# Substitutions in a minibinder against a YgiT-type zinc finger protein

Target, a YgiT-type zinc finger domain-containing protein from Paenibacillus: MALNSDSLSSLNLTEEELIMLKIKAAMYTNGDTQEYIKGLILSDKRSVPDYKAYCTSCHDVKEMISVNRNEEFILSECESSMRVVVESVPKHKCSKCGSITSNMKLSAAIEEALETKLPNMRSDEKIPFQVLVS

Starting binder, 93 residues: SNPIPLSDEELKKRIMRQLRRARRIYSDDIREIVDEGREEGDLEAAVELLRDEFPHLFEEYVEWAAERHGASLEKVIEMFNELLEEVIDEIVN

Predicted structure:
């Protein structure tokens, strides 16, 4: 059984939204709704609708640019510690001053994910962020 | 996803870990704030600025932690505020 055959239903579209999607796909992609959606995603020039977050350097809410940075985590267990670098962690950069803000929720989730892998890890190991979240 | 219940003590340890991580990440900014307060003879102004700035970093975290660990949001915020005062004291003393 193909579990992805109803992937559009997972979007929680209303009946009206689904009908319009089918009409647009019929007009532009010969009825292929997935190709129509993919085309919208690829053609959307709005990279991020005004993601705003507090910038501690500006002391105000500012528009943010998405960036990726490697981040070092120090994991302690009993009397030893382990250093792990997680590659390409999503962060926000203030569009005004360039200061990079860490997401404390994301950092906590990364540490929990690393804790589940701790018995099989070595110090100074580098792990891509996408591997942790896949 | 399923909550992972934690005792109050364990939840405080996790909150403190994230506060100390933020202290490490923003250490240069924090040092500038504290140095300016000492130069102006007004360390209490530095404390107040730290007290006002740190919570902005944690708004999403406290909501997530409450749901993740099965605690009320009010309780997590109370823990956060208590632990923030401890961290600020460590920073300025």
């Amino acid at each position: 059984m193909a579990l992805n055959s109803d992937s559009l239903s997972s979007l929680n579209l209303t009946e009206e939204e689904l009908i319009m999607l089918k009409i647009k796909a019929a007009m532009y992609t010969n009825g292929d709704t997935q190709e129509y959606i993919k085309g919208l995603i690829l053609s959307d020039k709005r990279s991020v609708p005004d993601y705003k977050a507090y910038c501690t350097s500006c002391h105000d809410v500012k528009e943010m640019i998405s960036v990726n940075r490697n981040e070092e985590f120090i994991l302690s267990e009993c009397e030893s510690s382990m250093r792990v670098v997680v590659e390409s962690v999503p962060k926000h950069k203030c569009s005004k001053c360039g200061s990079i803000t860490s997401n404390m929720k994301l950092s906590a989730a990364i540490e929990e994910a690393l804790e589940t892998k701790l018995p099989n890890m070595r110090s100074d190991e580098k792990i891509p962020f996408q591997v942790l979240v896949s | 996803s399923n909550p992972i219940p934690l005792s109050d003590e364990e939840l405080k340890k996790r909150i403190m870990r994230q506060l100390r991580r933020a202290r490490r990440i923003y250490s240069d900014d924090i040092r500038e704030i504290v140095d300016e307060g000492r130069e102006e003879g007004d360390l209490e102004a530095a404390v107040e600025l730290l007290r006002d700035e740190f919570p902005h970093l944690f708004e999403e975290y406290v909501e997530w932690a409450a749901e993740r660990h099965g605690a009320s949001l009010e309780k997590v915020i109370e823990m956060f505020n208590e632990l923030l005062e401890e961290v600020i004291d460590e920073i300025v003393n």

The binder's first two helices meet a target helix bearing nonpolar Met104 and Ala108 and acidic Glu111, Glu112 and Glu115. They also reach neighbouring strands and loops around the target's Tyr54 and Phe73. Every structure and binding outcome here is computed, and none is measured.

## Mutant 1

Problem: Arg21, in binder helix 1, forms salt bridges with target Glu71 and Glu111, packs against Glu71 and Phe73, and hydrogen-bonds to Glu72's backbone. Is the binder predicted to bind better with R21H?

Solution: Yes, better, and R21H is carried forward. His21 gives up the salt bridges and backbone bond, but hydrogen-bonds to Glu71 and still lies against Glu71 and Phe73. A compact ring may suit this strand better than a long, flexible chain.

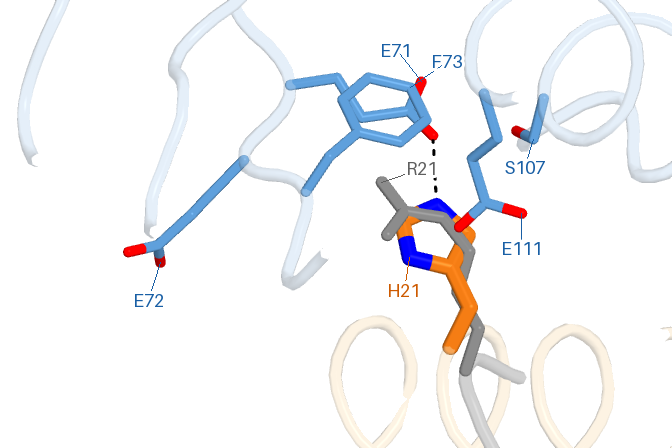
R21H near target Glu71, Phe73 and Glu111, with the old side chain gray, the new one orange and target residues blue. Each close-up shows one of several predicted models, with close polar atoms joined by dashes; the discussion ignores those that don't recur across predictions.

## Mutant 2

Problem: Binder Gln18 now touches target Ala108 and hydrogen-bonds to Met104's backbone, while His56, in helix 2, rests on target Tyr54. Is Q18L+H56M likely to make the binder stickier?

Solution: Yes, likely stickier, and both substitutions stay. Leu18 packs against Met104, Ser107 and Ala108, and Met56 against Tyr54 and Thr56. Burying more nonpolar surface plausibly helps, though this mutant alone cannot divide the credit.

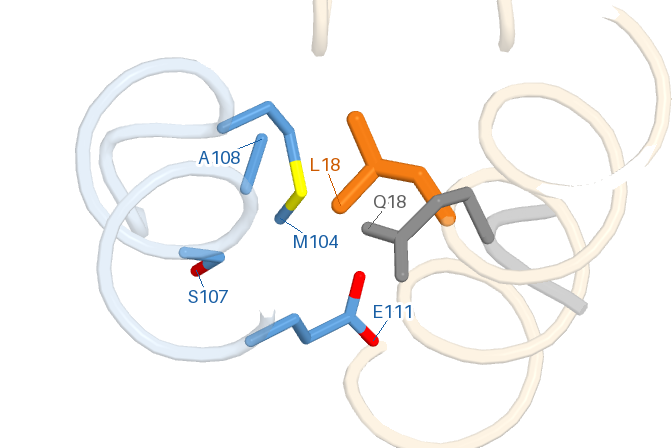
Q18L beside target Met104, Ser107, Ala108 and Glu111.

## Mutant 3

Problem: By now Glu53, in binder helix 2, only grazes target His59. Is E53M expected to help or harm binding?

Solution: It helps in the prediction and joins the best design so far. Met53 settles against target Tyr54 and Thr56, and binder Tyr26, Asp29 and Leu57 also gain contact with Thr56. A flexible hydrophobic chain probably covers this patch better than an underused charge.

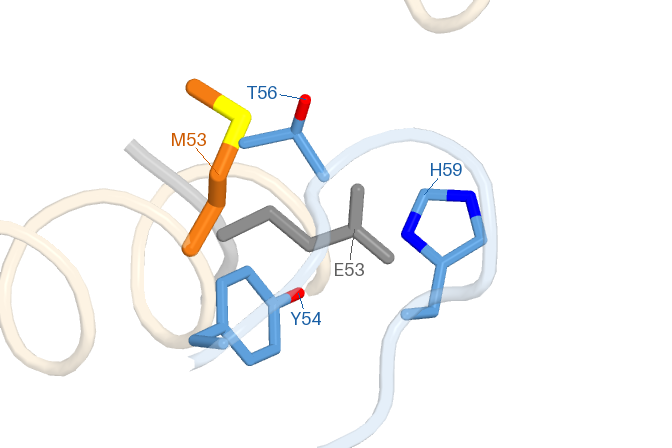
E53M with target Tyr54, Thr56 and His59.

## Mutant 4

Problem: Binder Leu18 sits against target Met104, Ser107 and Ala108. Would swapping the best design so far for the L18Y mutant improve predicted binding?

Solution: No, it is a large setback, so leucine stays. Tyr18 touches Ala108 and Glu111 but leaves Met104 and Ser107. The ring seems too bulky for leucine's niche.

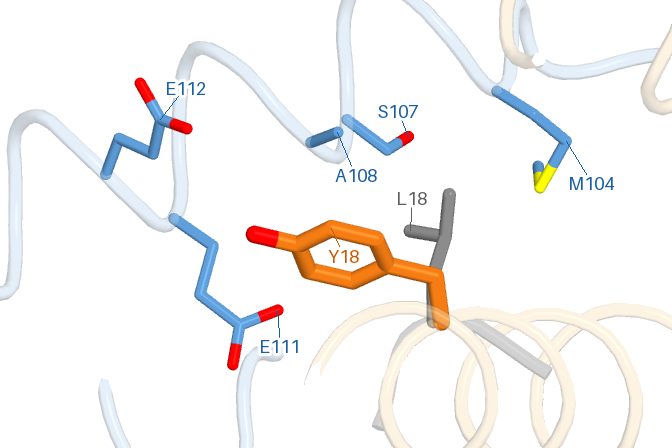
L18Y among target Met104, Ser107, Ala108 and Glu111.

## Mutant 5

Problem: Binder Met56 currently leans on target Tyr54. Does the M56H reversion outperform the best design so far in modelled binding?

Solution: No, they perform alike, and methionine stays. Histidine also leans on Tyr54, which suggests that Leu18 supplied most of the gain in mutant 2.

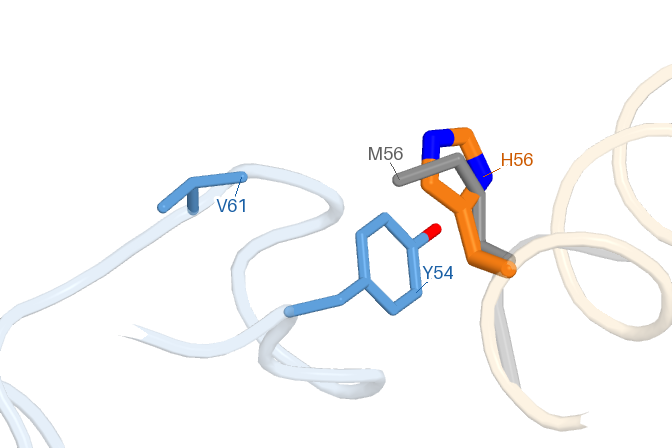
M56H near target Tyr54 and Val61.

## Mutant 6

Problem: Arg17, in binder helix 1, lies along target Glu111 and forms salt bridges with it and Glu115. Is predicted binding better with R17Q?

Solution: No, far worse, so arginine stays. Gln17 packs against Leu75 and Glu111 and hydrogen-bonds to Glu111 and Ser76's backbone. These neutral contacts apparently cannot replace a positive charge facing the acidic helix.

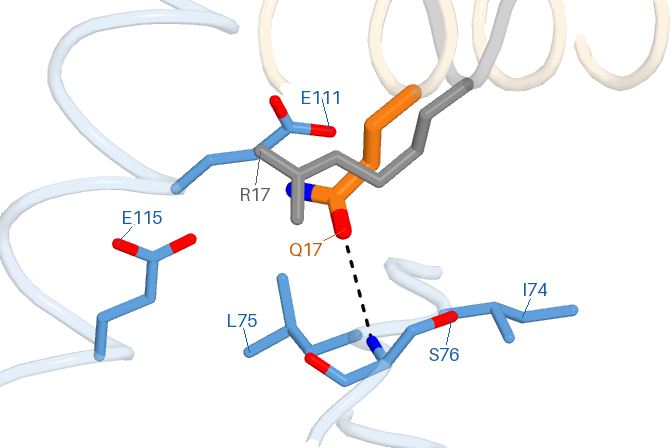
R17Q with target Leu75, Ser76, Glu111 and Glu115.

## Mutant 7

Problem: Glu10, in binder helix 1, has no lasting contact with the target. Is E10Q likely to make the binder stickier?

Solution: No, binding is likely unchanged, and the mutant is set aside. Gln10 makes no lasting contact either, so the charge is probably too remote to matter.

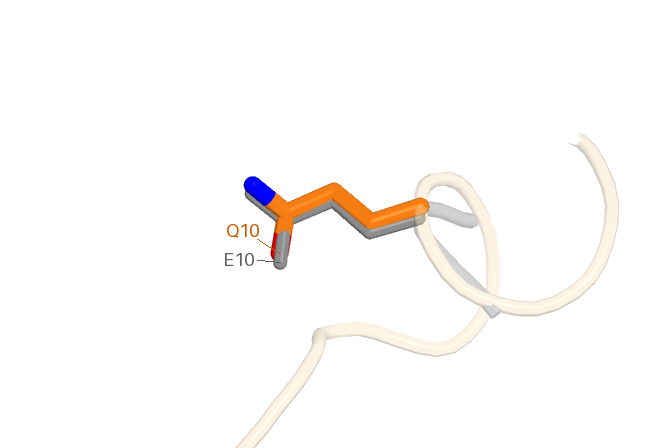
E10Q, with no target residue close enough to draw.

## Mutant 8

Problem: Binder Glu10 lies off the interface, and Met56 touches target Tyr54. Does E10Q+M56H help or harm computed binding?

Solution: Neither, really, and neither substitution is kept. Gln10 stays clear of the target and His56 retains Tyr54, just as in the single mutants.

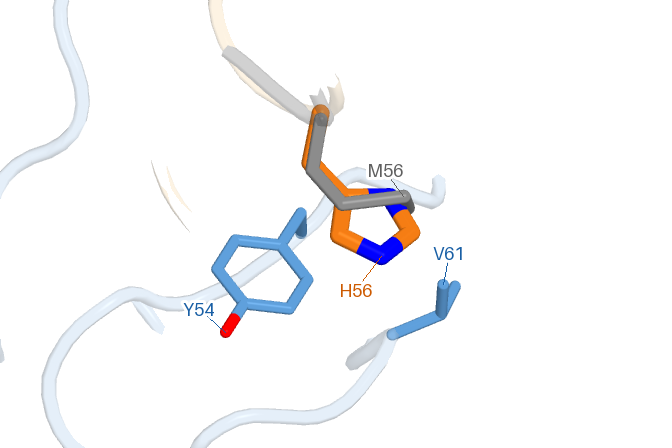
The M56H half of the pair, near target Tyr54 and Val61.

## Mutant 9

Problem: Asp52, in binder helix 2, has no regular partner on the target. Would adopting D52E improve predicted binding?

Solution: No, it is a lateral change and is dropped. Glu52 keeps the charge and finds no partner. Binder Arg17 and Leu49 pick up target Leu75 and His59, respectively, without evident benefit.

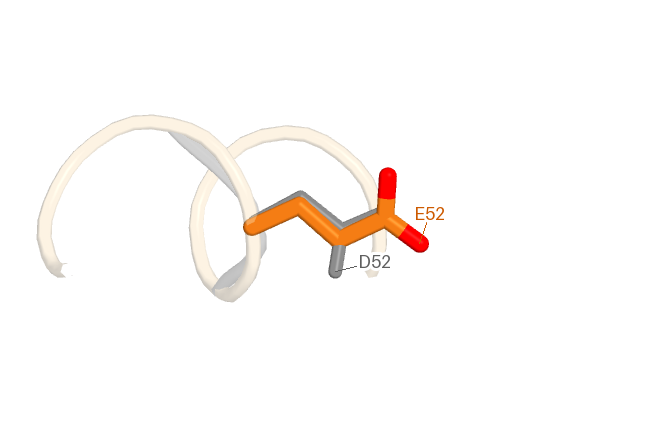
D52E, with no target residue within drawing range.

## Mutant 10

Problem: Ser7, in a loop before binder helix 1, does not engage the target. Is S7N expected to outperform the best design so far at binding?

Solution: No, they perform alike, so serine remains. Asn7 is another small polar residue outside the interface.

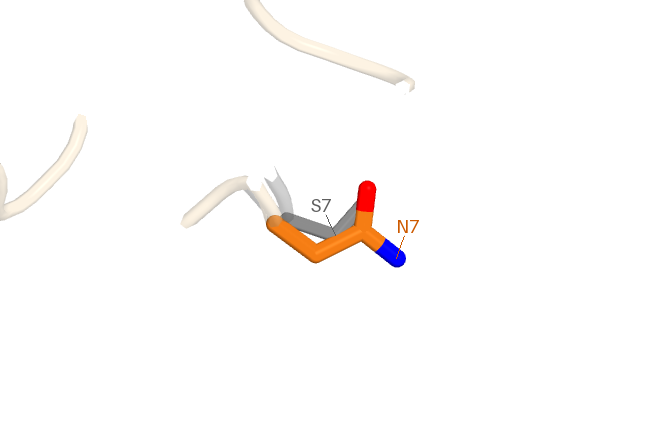
S7N, with the old binder overlaid on the new pose and no target residue near enough to show.

## Mutant 11

Problem: Ser27, in binder helix 1, makes no consistent target contact. Is modelled binding better with S27A?

Solution: No, worse, so serine is retained. Ala27 makes no consistent contact either, leaving the loss unexplained.

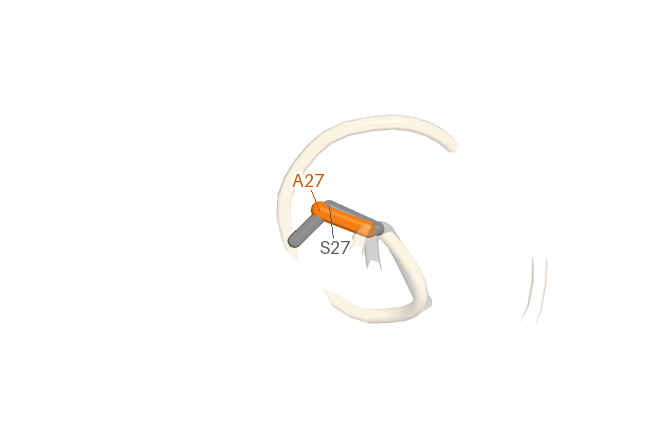
S27A, with no target residue close enough to appear.

## Mutant 12

Problem: Binder Arg24, in helix 1, touches target Ile74, while Leu57, in helix 2, packs against Tyr54 and Thr56. Is R24Y+L57F likely to make the binder stickier?

Solution: No, likely much less sticky, and both are discarded. Tyr24 trades Ile74 for packing and a hydrogen bond with Glu72, while Phe57 keeps only Thr56. Binder Tyr26 loses target Thr56, and Tyr61 loses Met104. The rings may disturb nearby packing, but neither can be blamed individually.

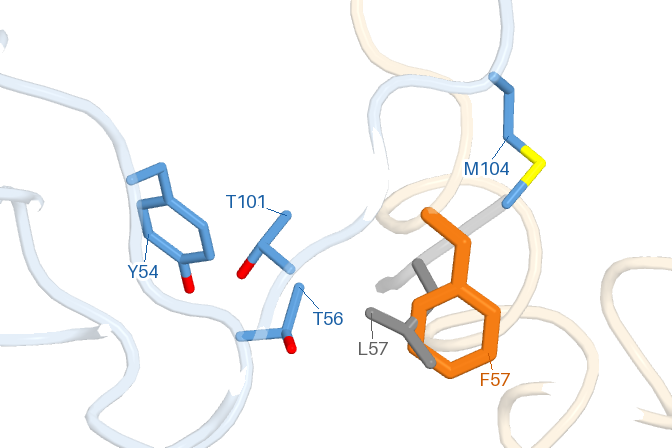
L57F with target Tyr54, Thr56, Thr101 and Met104.

## Mutant 13

Problem: In binder helix 2, Trp64 covers target Lys105, Ala108 and Ala109, while Ala65 has no steady contact. Is W64Y+A65F predicted to help or harm binding?

Solution: It harms predicted binding greatly and is dropped. Tyr64 merely brushes Glu112, and Phe65 finds no partner. Binder Arg14 loses its salt bridge to Glu112, and Leu18 leaves Met104 and Ser107. Losing tryptophan's broad ring, crowding position 65, or both could be responsible.

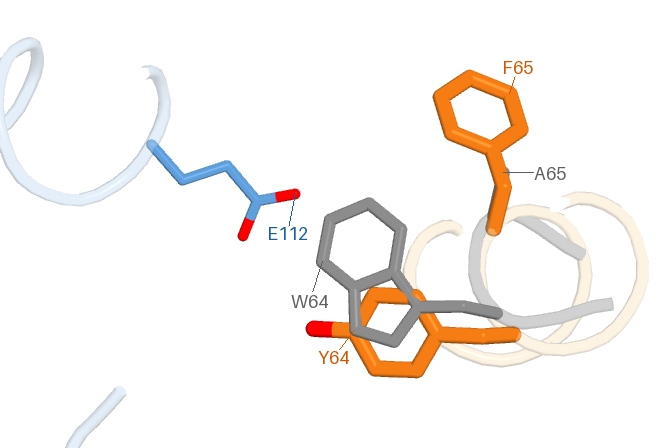
W64Y+A65F near target Glu112, with the old binder overlaid on the new pose.

## Mutant 14

Problem: Ala22, in binder helix 1, makes only glancing contact with target Met104. Would switching to A22Y improve computed binding?

Solution: No, it is a major setback, so alanine stays. Tyr22 does pack against Met104, but it may crowd a spot already surrounded by binder Leu18, Phe58 and Tyr61.

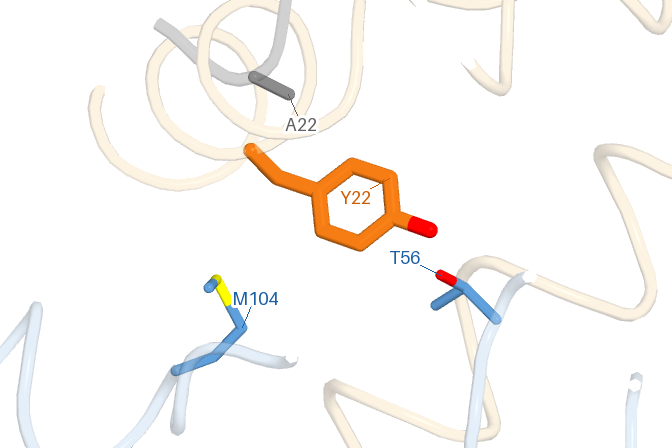
A22Y beside target Thr56 and Met104.

## Mutant 15

Problem: Lys12, in binder helix 1, has no sustained target contact. Does K12R outperform the best design so far in predicted binding?

Solution: No, they perform alike, and lysine remains. Arg12 preserves the charge and likewise stays off the interface.

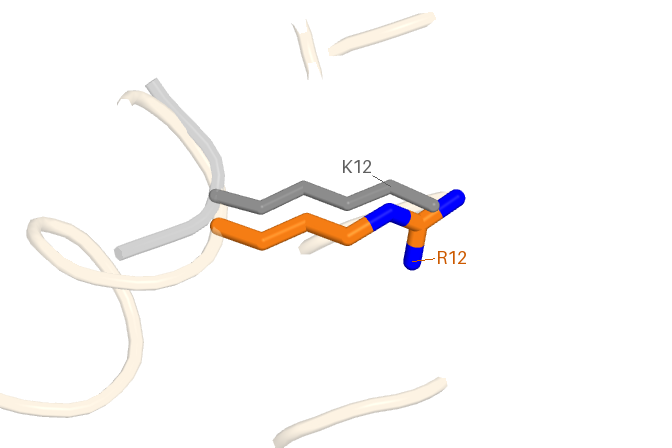
K12R, with no target residue near enough to draw.

## Mutant 16

Problem: Binder His21 hydrogen-bonds to target Glu71 and packs against Glu71 and Phe73. Is the binder predicted to bind better with H21Q?

Solution: No, far worse, so histidine stays. Gln21 keeps the hydrogen bond and touches Phe73, but no longer packs against Glu71. Since arginine also trails histidine here, the flat, rigid ring may matter more than hydrogen bonding alone.

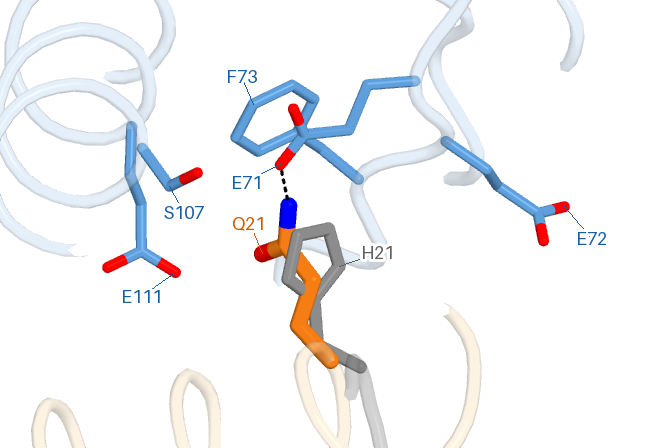
H21Q with target Glu71, Glu72 and Phe73.

## What the predictions favor

The best design overall is mutant 3, carrying Q18L+R21H+E53M+H56M. Its interface is modelled with confidence, and its predicted binding is far better than the starting binder's.

Final sequence: SNPIPLSDEELKKRIMRLLRHARRIYSDDIREIVDEGREEGDLEAAVELLRDMFPMLFEEYVEWAAERHGASLEKVIEMFNELLEEVIDEIVN

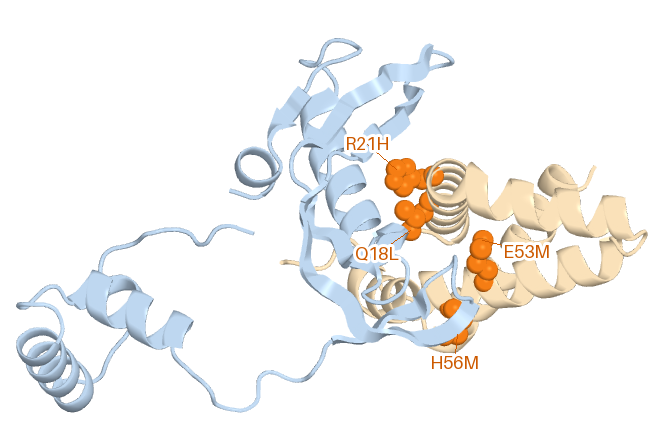
The whole final complex, with the target pale blue, the binder pale orange and side chains that differ from the start as orange spheres.

Along the target helix, the predictions favor nonpolar packing bordered by positive charge. Binder Leu18 fits against Met104 and Ala108, with Phe58, Tyr61 and Trp64 extending the cover. Arg17 pairs with target Glu111 and Glu115, supported by Arg14 and Arg68 at Glu112.

Against target Glu71 and Phe73, they favor histidine at binder position 21. Over target Tyr54 and Thr56, they favor hydrophobic Met53 alongside Leu57, while binder position 56 accepts methionine or histidine.

They disfavor tyrosine at binder positions 18 and 22, glutamine at 17 and 21, the aromatic pairs R24Y+L57F and W64Y+A65F, and, for unclear reasons, S27A. Conservative substitutions at positions 7, 10, 12 and 52 make little predicted difference.